Side-chain edits in a minibinder against a ToxN/AbiQ family toxin

Target, a type III toxin-antitoxin system toxin from Lachnospiraceae: MENESPILYYVDKEYLKYLHKEDYRVSVKFNNRPFAGIVTLVGDRKYIIPLTSQTTEERKNAGKNKRSSLITTFVTETSGKEISNLLYNNMIPVNEQIITALEIDPETDTYESNEIRYLRKNWETIKKKAEKIFNQRYDIESHNFNFLKKTCCDFKKLEKALDQFEIRQEEK

Starting binder, 77 residues: MSRDELEELEAILDFAFENRGMDDAAEMFKRIFADVDTSSDPEIAREMARIAASESEEEFYRAVRELRRLLRRARRR

Co-folded model of the target and the binder:
């Protein structure tokens, strides 16, 4: 078992284009944004979770409804200032050929090093939330089912898409 | 619309604001909103139609902001 620390990744653009055809909630432009990973979910599936920066206006509008906060986590720097947001609803399944790790020096004071520090400190909570959202996305008895069905990717459909994408990769 | 349905729609609107600035956000949320049935409330349905008809990100978020105000009034009854 690895005592893995989470790191940041970029995701291959062609893979995002492929997934977008399966689910419009996967943005092709996520190739320009880092993802936090890796989270292992049911069936040994590896997921990564996109990070997005927020403006002051976005923060003023955020969190006024508890359901929207179910599918995000605010990432904060040491001062407590919110610097980005984890979007669990847009997490996607991946393999090692699809992602590229960012080399970040955790001892520097950069935007990315602050994100990594938060992720490392809170990784167990983040993993549990990702698993909860995955499970509730398909739990028709959950009070959150209709909200999650509309806002989250169809994770299981994307897993099947990854399986097909892997076949293409091997045939090269 | 039921209280639960109004809360769900408001949550989606709030989430759209949390993702303002993300590439493709307006396009994605217009498709999400199209799955919400608002036919039981003509005033809400009219504002939903304005969201669907928006032609820019700025028009989209302006329309979303107005609908959010309407929903908050409706929930206070």
């Amino acid at each position: 078992m690895e005592n893995e620390s989470p790191i940041l990744y970029y995701v291959d653009k062609e893979y995002l284009k492929y997934l977008h055809k399966e689910d419009y909630r996967v943005s092709v432009k996520f190739n320009n944004r880092p993802f936090a990973g890796i989270v292992t979910l049911v069936g040994d599936r590896k997921y990564i979770i996109p990070l997005t920066s927020q403006t002051t206006e976005e923060r003023k509008n955020a969190g006024k409804n508890k359901r929207s906060s179910l599918i995000t986590t605010f990432v904060t720097e040491t001062s407590g200032k919110e610097i980005s947001n984890l979007l669990y609803n847009n997490m996607i399944p991946v393999n090692e050929q699809i992602i590229t790790a960012l080399e970040i020096d955790p001892e520097t004071d950069t935007y990315e090093s602050n994100e990594i520090r938060y992720l490392r400190k809170n990784w167990e909570t983040i993993k549990k939330k990702a698993e909860k959202i995955f499970n509730q996305r398909y739990d028709i008895e959950s009070h959150n089912f209709n909200f999650l069905k509309k806002t989250c990717c169809d994770f299981k459909k994307l897993e099947k898409a990854l399986d097909q994408f892997e076949i293409r990769q091997e045939e090269k | 619309m039921s209280r639960d349905e109004l809360e769900e729609l408001e949550a989606i609107l709030d989430f759209a604001f949390e993702n303002r600035g993300m590439d493709d956000a307006a396009e994605m949320f217009k498709r999400i909103f199209a799955d919400v049935d608002t036919s039981s409330d003509p005033e809400i349905a009219r504002e939903m139609a304005r969201i669907a008809a928006s032609e820019s990100e700025e028009e989209f978020y302006r329309a979303v902001r107005e609908l959010r105000r309407l929903l908050r009034r409706a929930r206070r009854r």

The site combined hydrophobic target residues, including Y24, F30, I71, L87 and F147, with charged ones such as K29, R59, R67 and K150. The binder's first helix lay across F147, I71 and L87, and its second along K29, Y24 and K150. All structures and outcomes here were computed by prediction, and none was measured in an assay.

The first mutant combined E to V at position 7, A to T at position 11, D to A at position 23 and I to F at position 32, and was predicted to be a far poorer binder than the starting design. Binder E7 had hydrogen-bonded to target N65 through its backbone, while A11, D23 and I32 had rested on the target's F147, K29 and Y24 respectively. No reliable pose emerged, and no edit could be singled out.

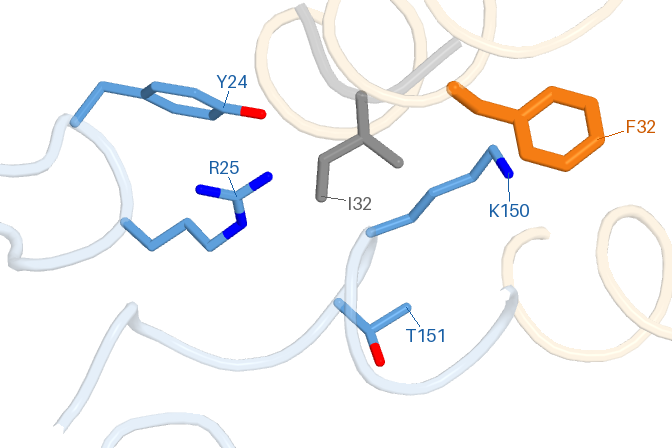
I to F at position 32, laid onto the earlier pose near target Y24 and K150, with the old side chain gray, the new one orange and target residues blue. Throughout, dashed lines are the polar contacts of just the one model drawn; the discussion ignores those that don't recur across predictions.

I to Q at position 32 alone was a large predicted regression from the running best. The isoleucine, in the second helix, had packed against target Y24 and K150, and the mutant could not be placed with confidence. A polar amide probably suited the ring and the lysine's hydrocarbon stem poorly.

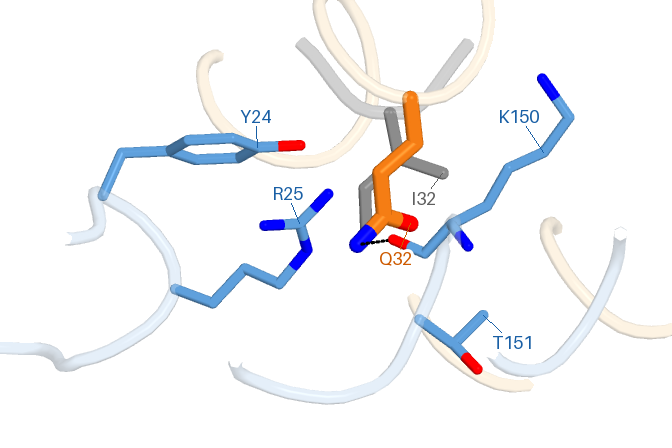
I to Q at position 32, with target Y24, R25, K150 and T151.

The binder carrying N to F at position 19 showed a predicted gain in affinity and became the running best. At the end of the first helix, the asparagine had packed only on target L87, whereas the phenylalanine also reached F30 and N90. The ring plausibly covered this partly hydrophobic patch better than a small amide. Elsewhere, binder D4 gained a salt bridge to target R67, and binder D24 lost one to target K29.

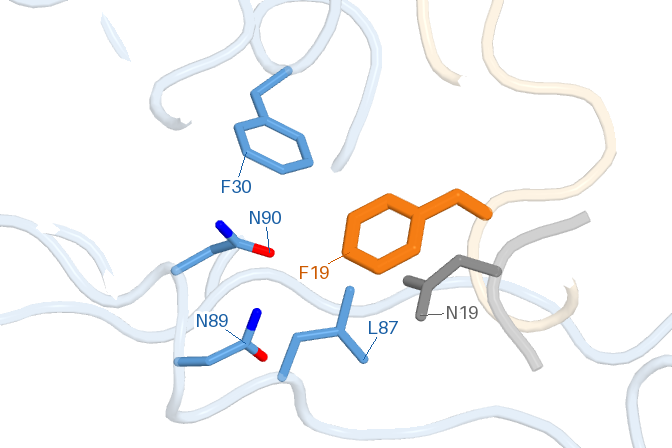
N to F at position 19, with target F30, L87, N89 and N90.

Computed affinity following F to A at position 15 and I to V at position 32 turned out far lower. Binder F15, in the first helix, had packed on target I71, N89 and T151, and no dependable pose remained. Both edits removed hydrophobic bulk, so either could have left a gap.

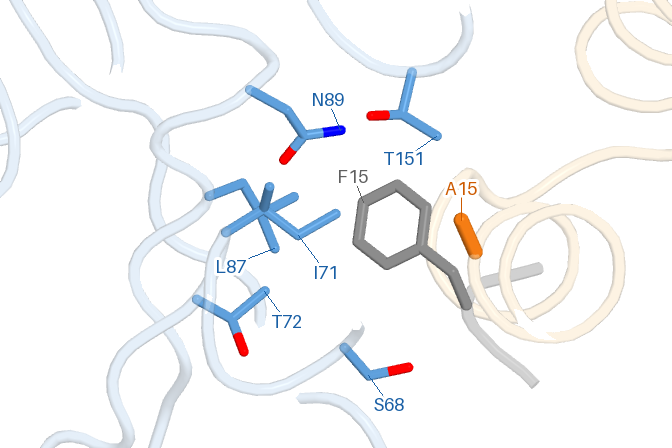
F to A at position 15, with target I71, T72, N89 and T151.

Once D to Y at position 35 was made, the binder was expected to grip the target far more loosely. The aspartate, at the end of the second helix, had only grazed target Y24, R25 and K150, yet the mutant yielded no trustworthy pose. Such faint contacts did not explain so large a loss.

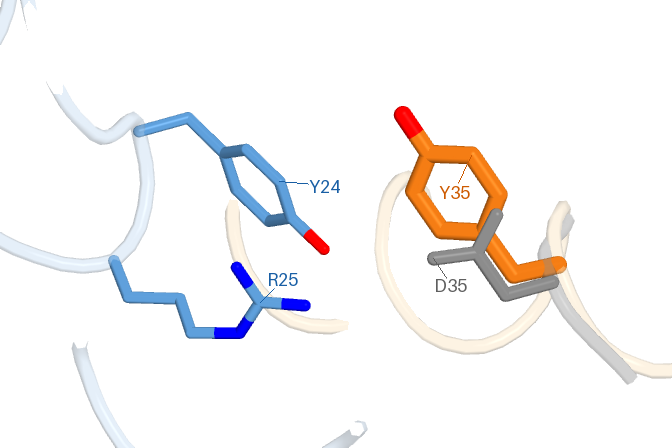
D to Y at position 35, laid onto the earlier pose near target Y24 and R25.

Together, A to G at position 11, F to Y at position 15, R to E at position 20 and I to T at position 32 were predicted to reduce affinity sharply. The pose became uncertain. Three edits trimmed packing residues or made them more polar, and the fourth reversed the charge of binder R20, a loop residue that had formed a salt bridge with target E58. Any could have contributed.

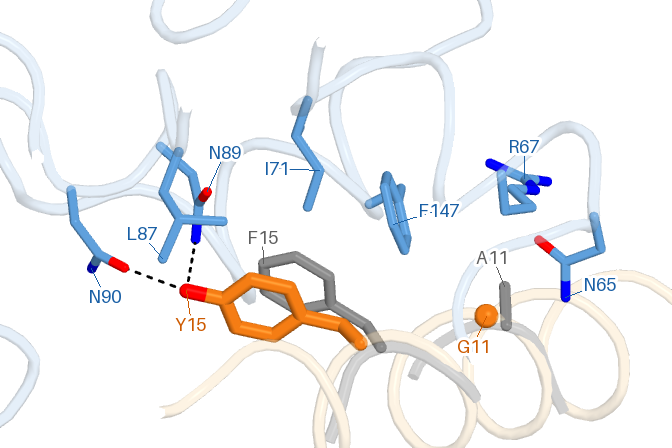
F to Y at position 15 and A to G at position 11, with target R67, I71, N89 and F147.

Relative to the running best, E to D at position 18 with D to E at position 23 made a far poorer binder in the model. Binder D18 still touched target L87 but lost the glutamate's hydrogen bond to N85, and binder E23 lost the aspartate's salt bridge to target K29. Both edits preserved charge, which suggested that side-chain length mattered at one or both positions.

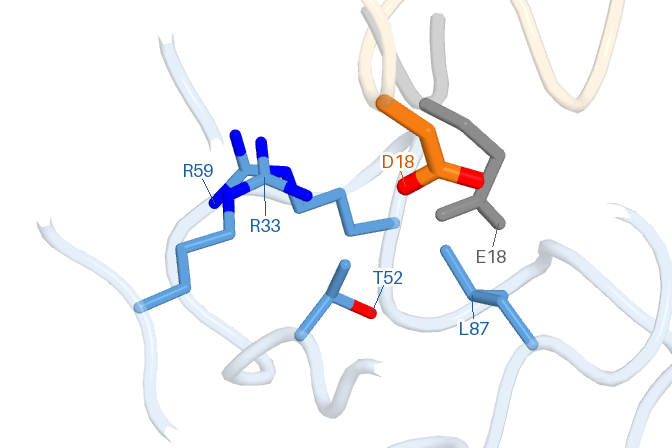
E to D at position 18, with the old binder laid onto the new pose near target R59 and L87.

D to G at position 14 with D to N at position 24 gave a steep predicted regression. Binder D14 had hydrogen-bonded to target N65, while binder D24 had hydrogen-bonded to target S27 and leaned on K29. With no credible pose, the effects of removing the two carboxylates could not be separated.

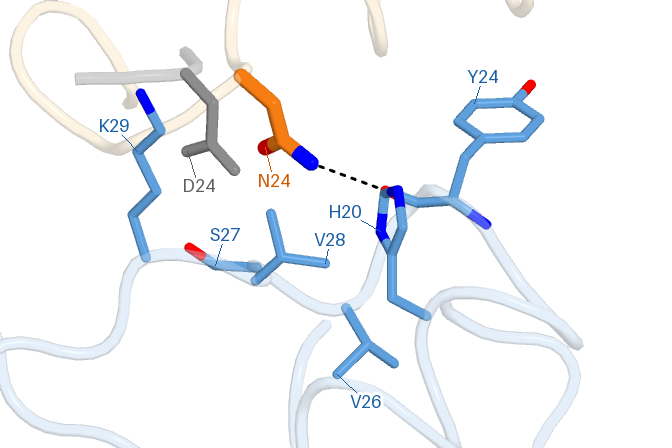
D to N at position 24, with target Y24, S27 and K29.

The binder carrying D to E at position 14 and E to D at position 18 showed a predicted loss of affinity. Binder E14 stayed against target A62 but lost the hydrogen bond to N65. Binder D18 again failed to bond with target N85 and merely brushed its surroundings, as might be expected of too short a side chain.

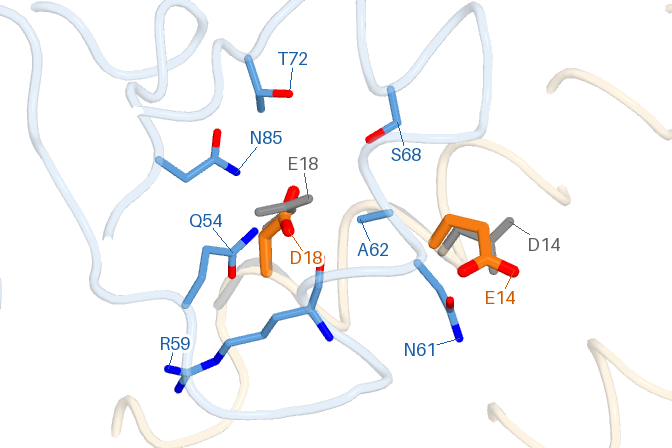
E to D at position 18 and D to E at position 14, with target R59, A62 and N85.

Modelled affinity following E to W at position 8 and D to W at position 35 turned out much lower. Binder E8, early in the first helix, had packed on target F147, and the mutant had no convincing pose. As with tyrosine, a large ring at position 35 may have been hard to accommodate, although either tryptophan could have been responsible.

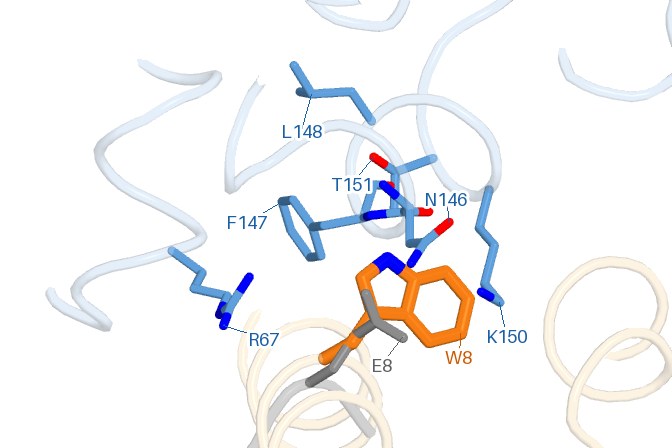
E to W at position 8, laid onto the earlier pose near target N146, F147 and K150.

With F to M at position 15 as its only edit, the binder was expected to hold the target far less tightly. No secure pose replaced the one in which the ring lay on target I71, N89 and T151. Methionine is also hydrophobic, so this spot seemed to need the particular shape of phenylalanine.

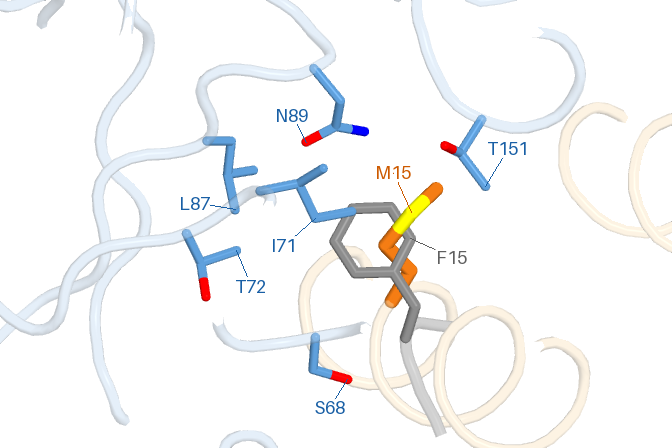
F to M at position 15, with target I71, T72, N89 and T151.

F to P at position 19 with I to L at position 32 was predicted to reduce affinity greatly. Binder P19 kept target F30 but lost L87 and N90, and binder L32 kept target K150 but lost Y24. The pose shifted, and binder F15 left target I71. Besides removing the aromatic ring, proline may have distorted the helix end.

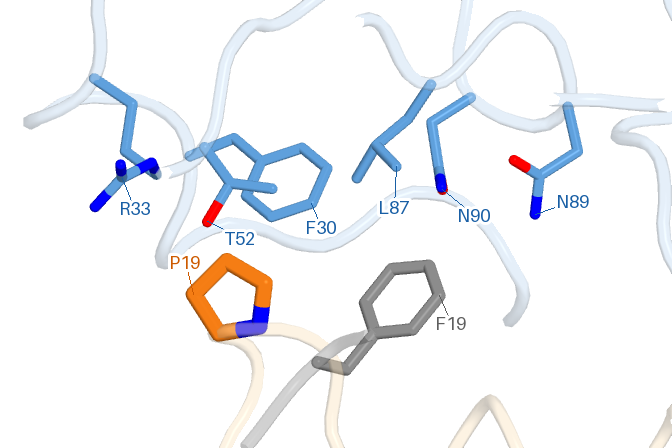
F to P at position 19, with target F30, L87 and N90.

E to L at position 8 with E to Q at position 18 made a better binder by prediction, and both were carried forward. Binder L8 packed on target N146 as well as F147, a ring that should suit a nonpolar partner. Binder Q18 kept the hydrogen bond to target N85 and added others to R59, through its own backbone, and to the backbone of A62. Glutamine retains the reach of glutamate and can also donate hydrogen bonds, but neither edit was tested alone.

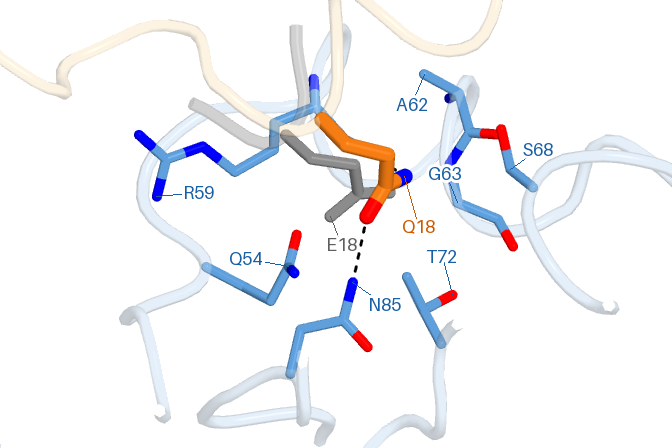
E to Q at position 18, with target R59, A62, G63 and N85.

D to G at position 14, R to L at position 20, D to H at position 24 and D to E at position 35 together gave a predicted improvement and a new running best. Binder H24 hydrogen-bonded to the backbone of target R25 and packed on S27 and F30, while binder E35 retained a salt bridge that aspartate had by then formed with target K150. Binder L20 gave up the salt bridge to target E58 but kept a backbone hydrogen bond to R59, and binder G14 lost the bond to target N65. The pose shifted, bringing binder F17 against target R59 and A62. No edit could take sole credit, but glycine at position 14, earlier part of a losing pair, was tolerated here.

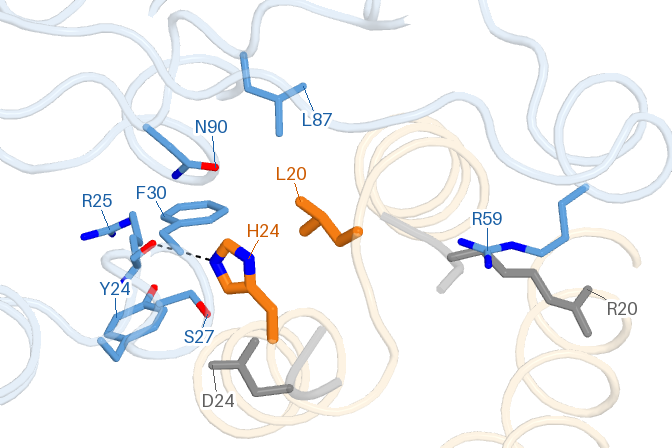
D to H at position 24 and R to L at position 20, with target R25, S27, F30 and R59.

The binder carrying M to V at position 28 and E to R at position 58 showed a large predicted loss of affinity. Binder M28 had packed on target Y24, whereas the shorter valine made no lasting contact. Binder position 58, in the fourth helix and previously clear of the target, formed salt bridges with target E112 and E115. The pose shifted and binder I32 left target K150, so the new charge pairs may have come at the expense of the established interface.

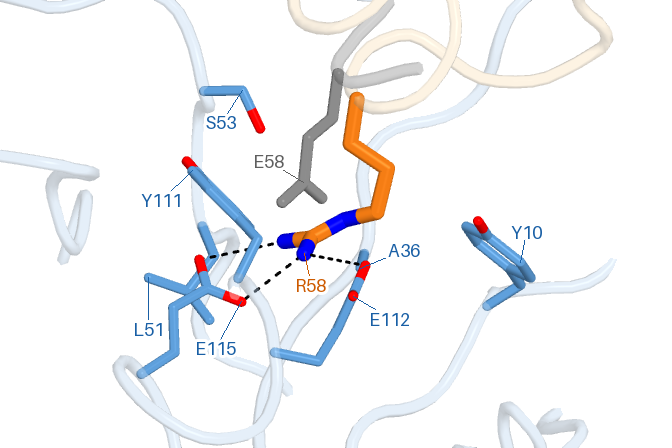
E to R at position 58, with the old binder laid onto the new pose near target E112 and E115.

The best design overall carried L8, G14, Q18, F19, L20, H24 and E35, and was predicted to bind far better than the start, with a confidently modelled interface. Its sequence was: MSRDELELLEAILGFAFQFLGMDHAAEMFKRIFAEVDTSSDPEIAREMARIAASESEEEFYRAVRELRRLLRRARRR

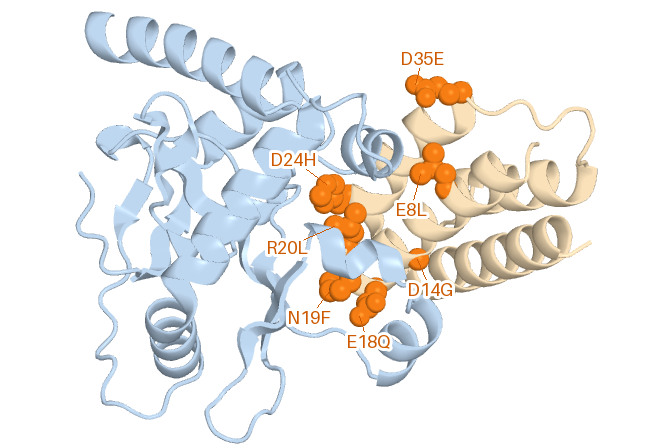
The final complex, with the target pale blue, the binder pale orange and side chains that differ from the start as orange spheres.

The predictions favored a hydrophobic core of binder F15 on target I71, T72 and N89, binder F19 on target L87 and, in the final pose, F74, and binder I32 on target K150. Single edits supported each of these. With less certainty, they favored leucine at position 8 against target F147, glutamine at 18 beside target G63, histidine at 24 against target F30 and methionine at 28 on target Y24, along with aspartate at 23 and an acidic residue at 35 to pair with target K29 and K150. They disfavored replacing binder F15 or I32 and placing a large aromatic residue at 35. Aspartate at 18, proline at 19 and arginine at 58 also fared poorly, though only in combination with other edits.